The binder covers a largely helical surface of a DUF86 domain-containing protein from Chloroflexota, where aromatic and aliphatic side chains lie among charged ones, with a stretch of loop alongside. The binder is a nanobody, numbered sequentially along its chain rather than by an antibody scheme. All structures and outcomes here come from computed predictions of the interface, not from measurements.

Target sequence: MSKKSPADYLRDLLQELDDIATFTSEGKPGFFTDAKTRKAVIRSYEVIGEIAKRLPDNLRNANPQVDWRKLIGFRDFLAHHYEEVILEFIWDAVDDLPALRATITKMLDDLVVGE

Starting nanobody: QVQLQESGGGLVQAGGSLRLSCTTSGFTESKYAVSWFRQAPGEEREFVGEISWRNGETRYADSVKGRFTISRDNAKNTFYLQMNSLKTEDTAVYYCARGKYRPFLPSTEETADPWGQGTQVTVSS

Modelled complex:
């Protein structure tokens, strides 16, 4: 029985990012008015944080262009803020997703090529 | 019109401390950051750390974490970079800039605009 590899975790992370992109395809106004969409996006960030926590330390340390502590802790960060403030924080994170996705894609490519 | 101006640079011995200031004007939106960068001779600009305008969240480059602290004046238009346990490798021109506070990605030279003029910090052995 094989364990998930770091590459498998990165692929799972990319899937969650793609899911968030799908959930938010109607844009910011749709996000602010649809509680179901907000809950789905928050759940995806929870999964992303868990995946990031399971990545090897050396992989995270080699990629300081990602703020891993903020990514891992985003769910807990949101829990310490009330709902209207949370929506702007979540949307700021959604607005940043294309750049995050590009970074994770490069990490995956480097990992596979380095093998 | 957003403007930033650094001050407080100078010569300091290794192991010493120095505090830089960044005086800001014209900030009107809450999702910006005040971001510190540095550039040693012949090197690219390096991210040092930043503080979110809206909520005071901070982040730091690994090379300065635990030694540098960013804070904000009570009047909320002056920001400080407290540099402790300085090393000769910290010698650089230090810049403050308006970044965009992104939850998972530090500001970069490309995402920051406008910039201050810079202040020289020299750490002697």
């Amino acid at each position: 029985m094989s364990k998930k590899s770091p590459a498998d975790y990165l692929r799972d992370l990319l899937q969650e990012l793609d899911d968030i992109a799908t959930f938010t395809s109607e844009g910011k106004p749709g996000f602010f008015t649809d509680a179901k969409t907000r809950k789905a996006v928050i759940r995806s960030y929870e999964v992303i944080g868990e995946i990031a926590k399971r990545l090897p330390d050396n992989l995270r340390n080699a990629n300081p262009q990602v703020d891993w502590r903020k990514l891992i802790g985003f769910r807990d960060f949101l829990a310490h803020h009330y709902e209207e403030v949370i929506l702007e924080f979540i949307w700021d994170a959604v607005d940043d997703l294309p750049a995050l996705r590009a970074t994770i894609t490069k990490m995956l490519d480097d990992l596979v090529v380095g093998e | 019109q957003v403007q930033l101006q650094e001050s407080g640079g100078g010569l300091v011995q290794a192991g010493g401390s120095l505090r830089l200031s960044c005086t800001t004007s014209g900030f009107t939106e809450s999702k910006y950051a005040v971001s510190w960068f540095r550039q040693a001779p012949g090197e690219e600009r390096e991210f040092v750390g930043e503080i979110s305008w809206r909520n005071g969240e901070t982040r730091y480059a690994d090379s300065v974490k635990g030694r540098f602290t960013i804070s904000r004046d009570n009047a909320k238009n002056t920001f400080y970079l407290q540099m402790n346990s300085l090393k000769t490798e910290d010698t650089a021109v230090y810049y403050c800039a308006r970044g965009k506070y992104r939850p998972f990605l530090p500001s970069t030279e490309e995402t920051a605009d406008p910039w201050g003029q810079g202040t020289q910090v020299t750490v002697s052995s």

The first design swaps F to I at position 104, in CDR3, and scores far below the start. The phenyl ring lies among the target's Y45, K70, L71, F74 and A93, while its main chain hydrogen-bonds to that of target D67. With isoleucine, the nanobody cannot be placed reliably. Hydrophobicity alone seems insufficient, perhaps because a short, branched side chain cannot fill this pocket. F104 stays.

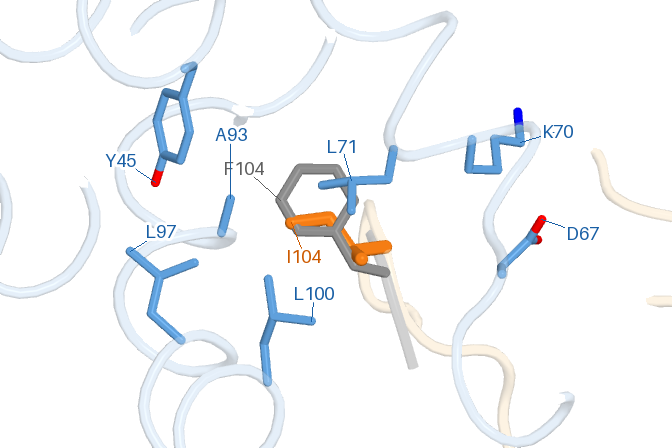
F to I at position 104, with the old side chain gray, the new one orange and target residues, including Y45, L71 and A93, blue. These views use one predicted model apiece and draw its polar contacts as dashes; a bond that most other predictions lack is treated as absent in the text.

Two CDR3 swaps, P to V at position 103 and P to K at position 106, together score above the start. V103 retains proline's contacts with target D92 and A93, adds K70 and F74, and makes a backbone hydrogen bond to D96. Where P106 only grazes the target's loop, K106 bonds backbone to backbone with its Q65. Replacing proline frees a backbone NH, which may help at either site. CDR2 gives up some contacts, but this becomes the best design so far.

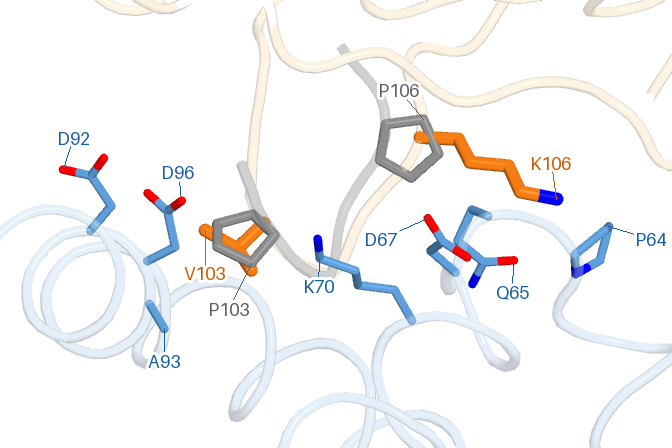
P to V at position 103 and P to K at position 106, with target Q65, D92, A93 and D96.

With R to K at position 54 in CDR2 and F to W at position 104, predicted affinity is about the same as for the best design so far. Lysine preserves the salt bridge to target D92. Tryptophan occupies the same pocket and hydrogen-bonds to the backbone of target A93, while the binder's K31 loses its salt bridges. The pocket apparently accepts a larger aromatic ring, but neither swap is kept.

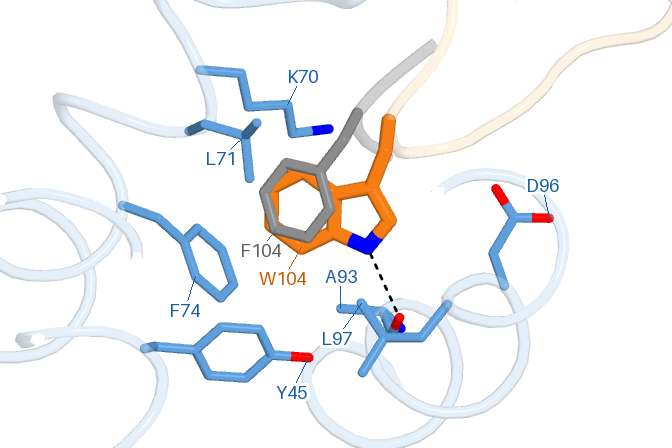
F to W at position 104, among target Y45, L71, F74 and A93.

Swapping V to L at position 103 leaves the score essentially level. Leucine reaches target F89 in place of K70 and D92, and the backbone bond to D96 persists. It looks like an even trade, and valine stays.

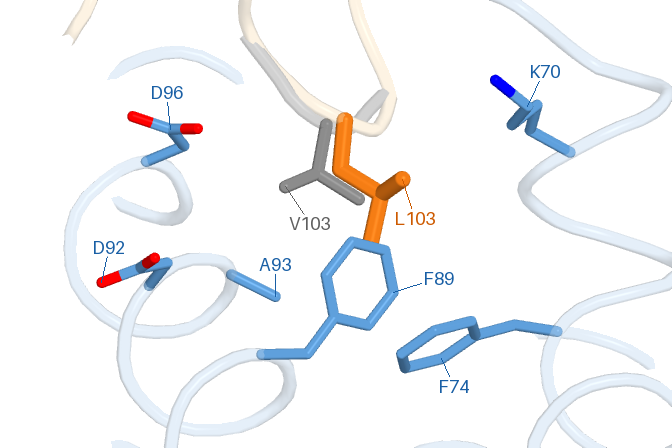
V to L at position 103, beside target F74, F89, A93 and D96.

N to V at position 55, in CDR2, makes little difference to predicted affinity. Asparagine only brushes target F89, and valine finds no lasting partner, so there seems little to lose or gain. The swap is set aside.

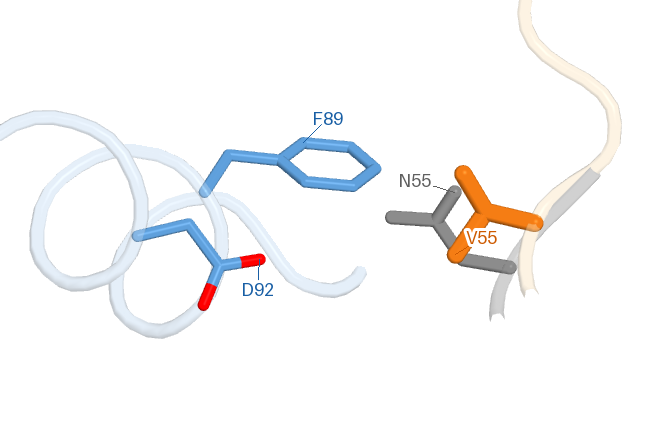
N to V at position 55, with target F89 and D92.

A design with R to W at position 54 scores on a par with the best so far. The salt bridge to target D92 disappears, and tryptophan makes no stable contact in its place. That bridge therefore appears dispensable, although R54 is retained.

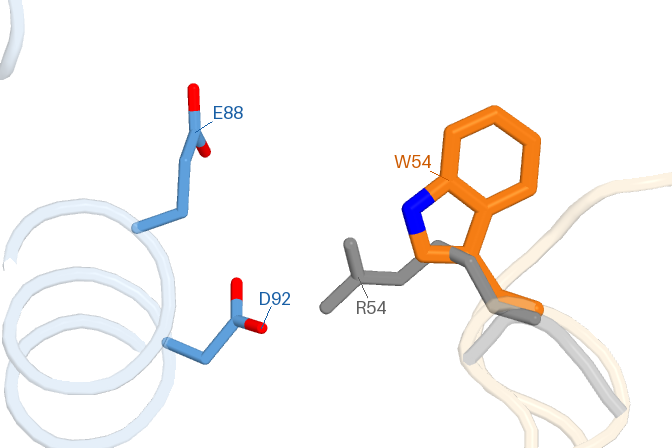
R to W at position 54, with target E88 and D92.

Combining K to H at position 31, in CDR1, with F to N at position 104 gives a much lower predicted affinity. Histidine loses lysine's salt bridges to target D95 and D96. Asparagine holds the backbone bond to target D67, but its packing shrinks to L71 and L100. A small polar group probably suits this pocket poorly, though either swap could contribute. Both are dropped.

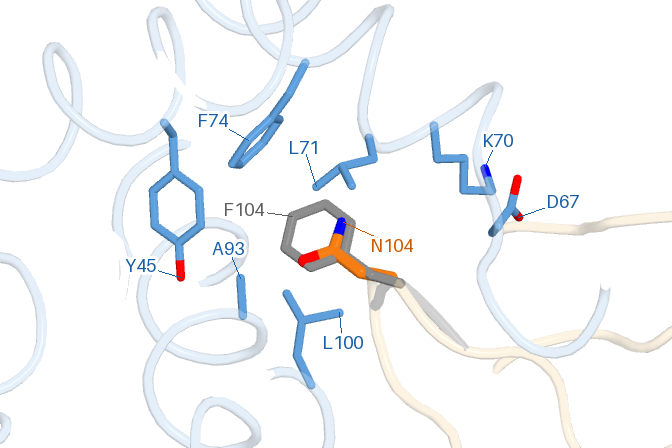
F to N at position 104, with target D67, L71, F74 and L100.

On its own, F to T at position 104 scores far below the best design so far. No dependable binding arrangement emerges, so there are no new contacts to interpret. Like isoleucine, threonine is branched near the backbone and presumably too short to replace the ring. Phenylalanine remains.

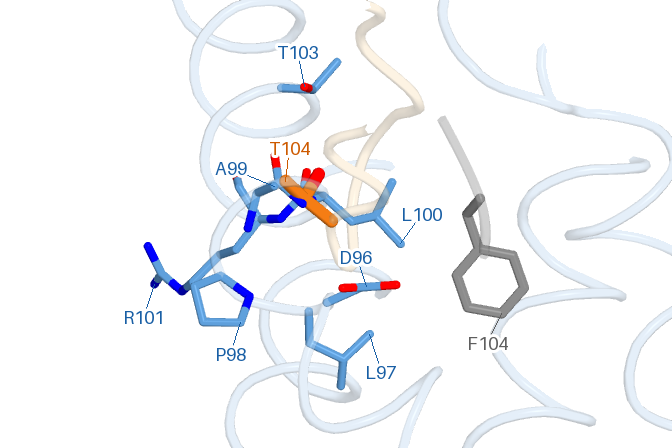
F to T at position 104, laid onto the earlier design's pose, with target D96, L97 and L100.

For K to R at position 31, predicted affinity is higher. Lysine pairs with target D95 and D96, whereas arginine pairs with D92 and D96 and also rests against D92. Its broad guanidinium group may fit this acidic side of the helix better than a compact amine of the same charge. R31 is carried forward.

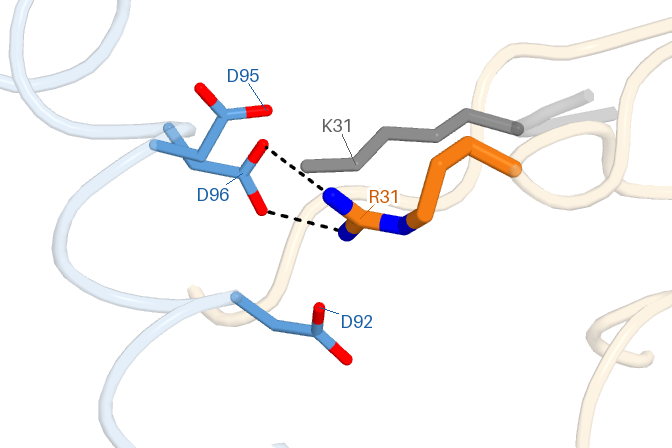
K to R at position 31, facing target D92, D95 and D96.

In CDR2, N to S at position 55 and E to D at position 57 score about level with this new best design. Serine loses a glancing contact with target F89, and aspartate, though shorter than glutamate, still forms the salt bridge to target K70. Little changes chemically, and neither swap is adopted.

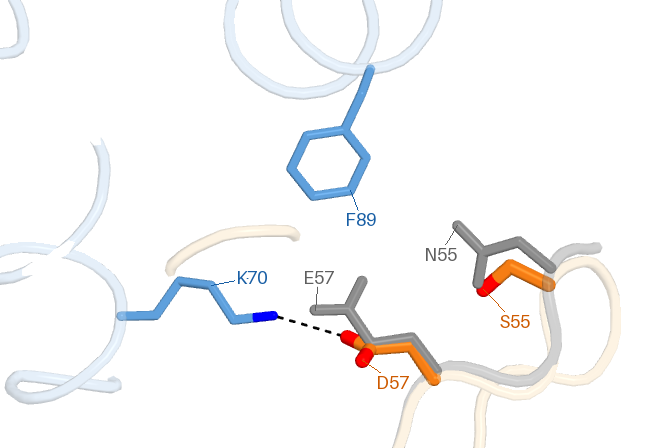
E to D at position 57 and N to S at position 55, with target K70 and F89.

Y to F at position 101 and V to N at position 103, both in CDR3, leave predicted affinity about where it is. Either ring at 101 merely skims target D96. N103 gives up packing against target F74 but adds hydrogen bonds to D96 and the backbone of D92. Polar contacts may compensate for lost packing here. The best design so far stands.

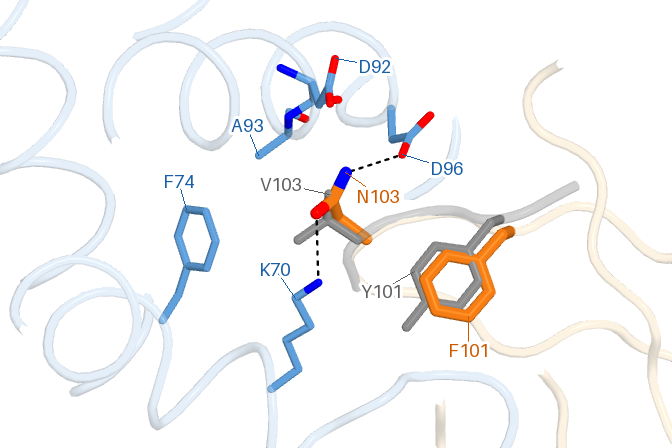
V to N at position 103 and Y to F at position 101, near target F74, D92 and D96.

The next design pairs F to M at position 104 with L to N at position 105, and scores far below the best so far. Methionine still reaches target Y45, L71 and F74, but no longer K70, A93 or L100. Leucine nestles against target V66, A99, L100 and T103, whereas asparagine makes only faint contacts. Weaker hydrophobic packing is the likely cause, though the two effects cannot be separated. Both swaps are discarded.

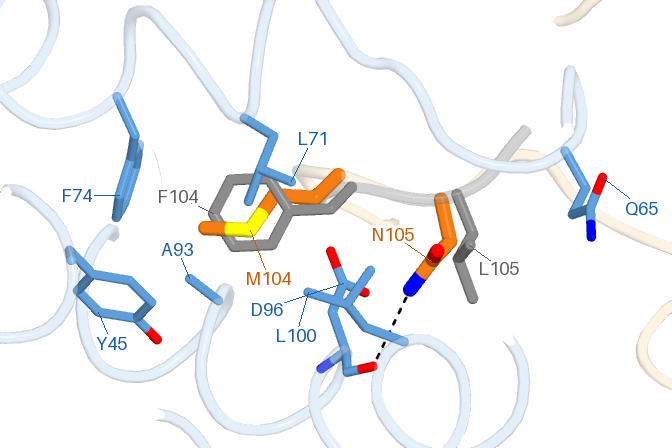
F to M at position 104 and L to N at position 105, with target Y45, L71, F74 and L100.

With F to D at position 104 and L to F at position 105, predicted affinity is far lower. The prediction yields no trustworthy complex. Burying a carboxylate in the ring's pocket, near target D96, should be costly, so this says little about phenylalanine at 105. The binder keeps F104 and L105.

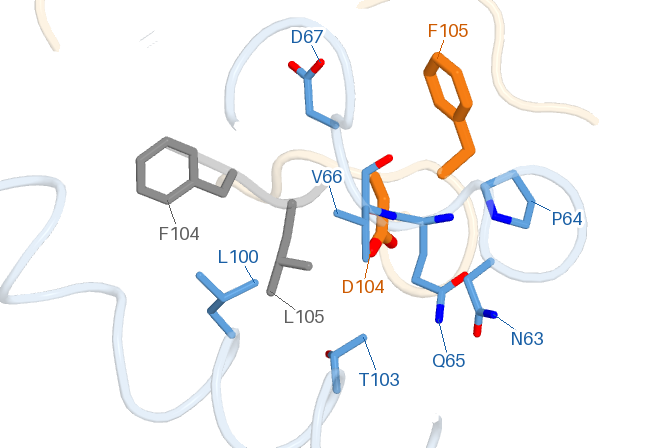
F to D at position 104 and L to F at position 105, laid onto the earlier design's pose, with target V66, D67 and L100.

R to Q at position 102 together with V to P at position 103 scores much like the best design so far. Glutamine stays against target D96 but loses A99. Proline forfeits the backbone bond to target D96 while packing against F89, D92, A93 and D96, and the binder's K100 gains a salt bridge to D96. Tolerance of proline hints that the earlier paired gain owes more to K106, though the background differs. Neither swap is kept.

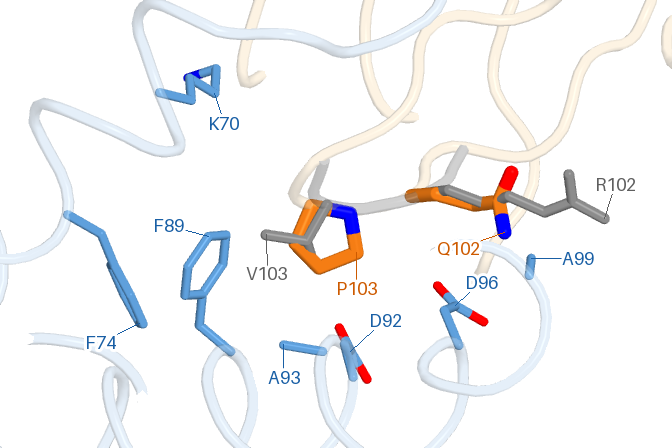
V to P at position 103 and R to Q at position 102, with target F89, D92, D96 and A99.

Taken alone, R to Q at position 102 hardly moves predicted affinity. Contact with target D96 again survives while that with A99 goes, suggesting that neither arginine's charge nor its reach is essential. R102 stays in place.

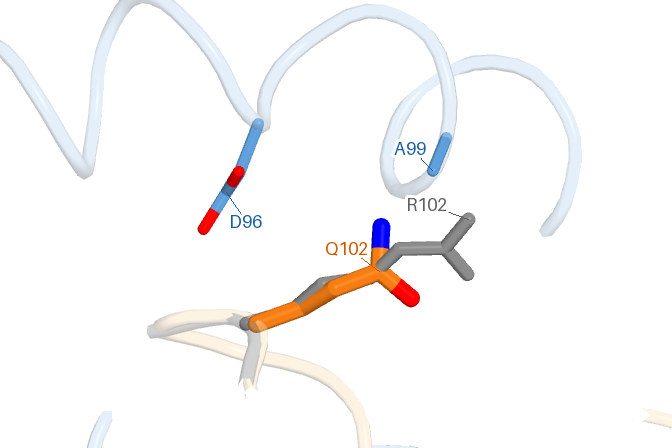
R to Q at position 102, beside target D96 and A99.

Two CDR2 swaps, R to Y at position 54 and R to Y at position 59, score far below the best design so far. Y54 exchanges the salt bridge to target D92 for packing against K70 and F77. Y59 loses the bridge to target D67 and finds no replacement. Other contacts shift too, with the binder's R31 losing its bridge to target D96. Since position 54 tolerates tryptophan, suspicion falls on 59, but that swap is not tested alone. Both arginines remain.

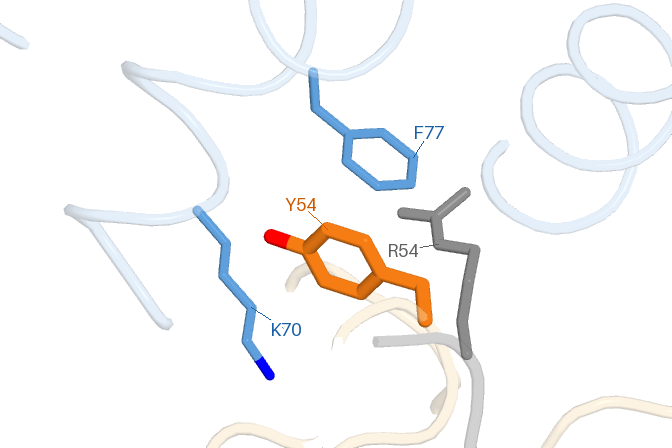
R to Y at position 54, with the old binder laid onto the new pose, near target K70 and F77.

Swapping K to Y at position 100 and E to P at position 109, both in CDR3, gives a higher predicted affinity. Neither original residue contacts the target consistently, nor does P109, and Y100 only grazes target D96. The binder's R59 gains packing against target D67, but so it does in designs that score level, and the contacts do not explain the improvement. Both swaps are carried forward.

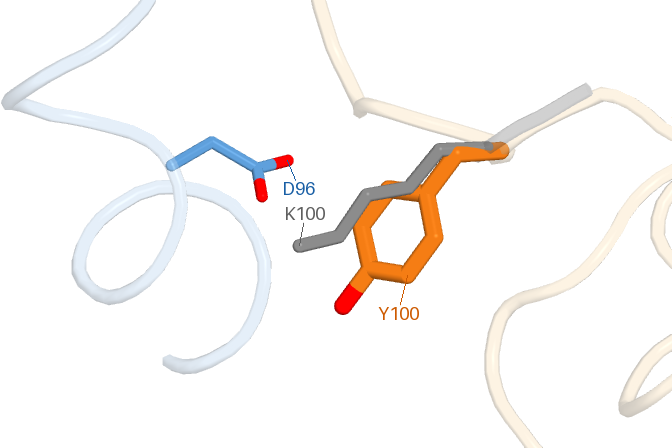
K to Y at position 100, near target D96.

R to D at position 102 with T to N at position 108, again in CDR3, scores about the same as that design. D102 still lies against target D96 despite their like charges, and N108 loses a marginal contact with target Q65. The binder's Y100 gains a hydrogen bond and packing with target D96, possibly offsetting the repulsion. Neither swap is taken up.

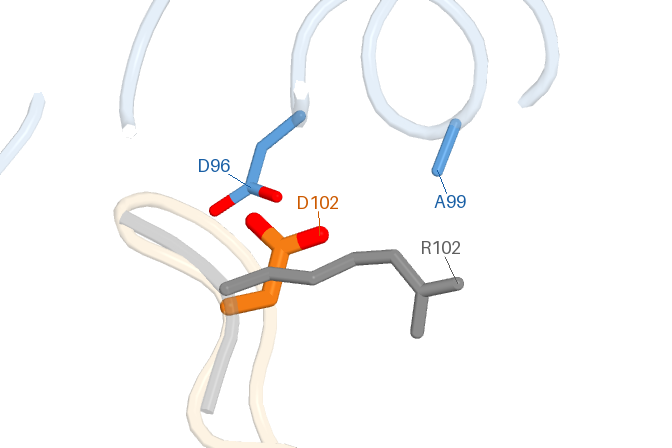
R to D at position 102, with target D96 and A99.

The best design overall thus carries K to R at position 31, K to Y at 100, P to V at 103, P to K at 106 and E to P at 109. It scores far above the start, and its interface is predicted with confidence.

Final nanobody: QVQLQESGGGLVQAGGSLRLSCTTSGFTESRYAVSWFRQAPGEEREFVGEISWRNGETRYADSVKGRFTISRDNAKNTFYLQMNSLKTEDTAVYYCARGYYRVFLKSTPETADPWGQGTQVTVSS

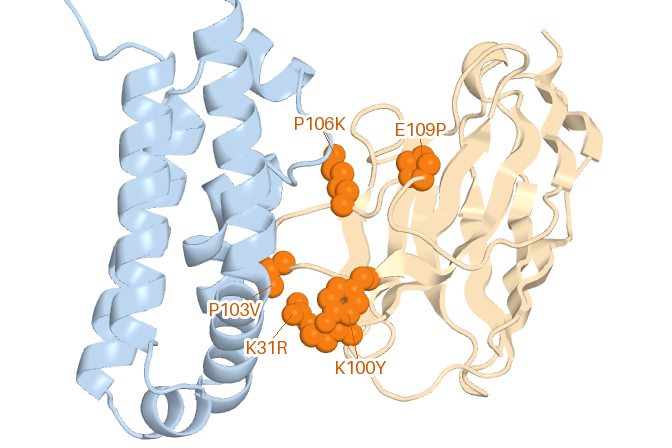
The final complex, with the target pale blue, the binder pale orange and side chains that differ from the start as orange spheres.

The predictions favor, above all, a large aromatic side chain at binder position 104, in the pocket lined by target Y45, K70, L71, F74, A93 and L100. Phenylalanine serves, and tryptophan appears tolerated. Beside it, leucine at 105 covers the hydrophobic patch around target V66 and A99, although its contribution is never isolated. Lysine at 106, introduced along with valine at 103, offers a backbone that can bond to the target's loop at Q65.

Around this core, the predictions prefer arginine to lysine at binder position 31, facing target D92, D95 and D96, and suggest retaining arginine at 59, opposite target D67. The binder's Y100 and P109 are favored as a pair, for unclear reasons, while positions 55, 102 and 103 accept varied side chains and 54 can do without its charge. The changes to avoid are nonaromatic residues at 104, whether hydrophobic, polar or charged, and tyrosines at 54 and 59 together.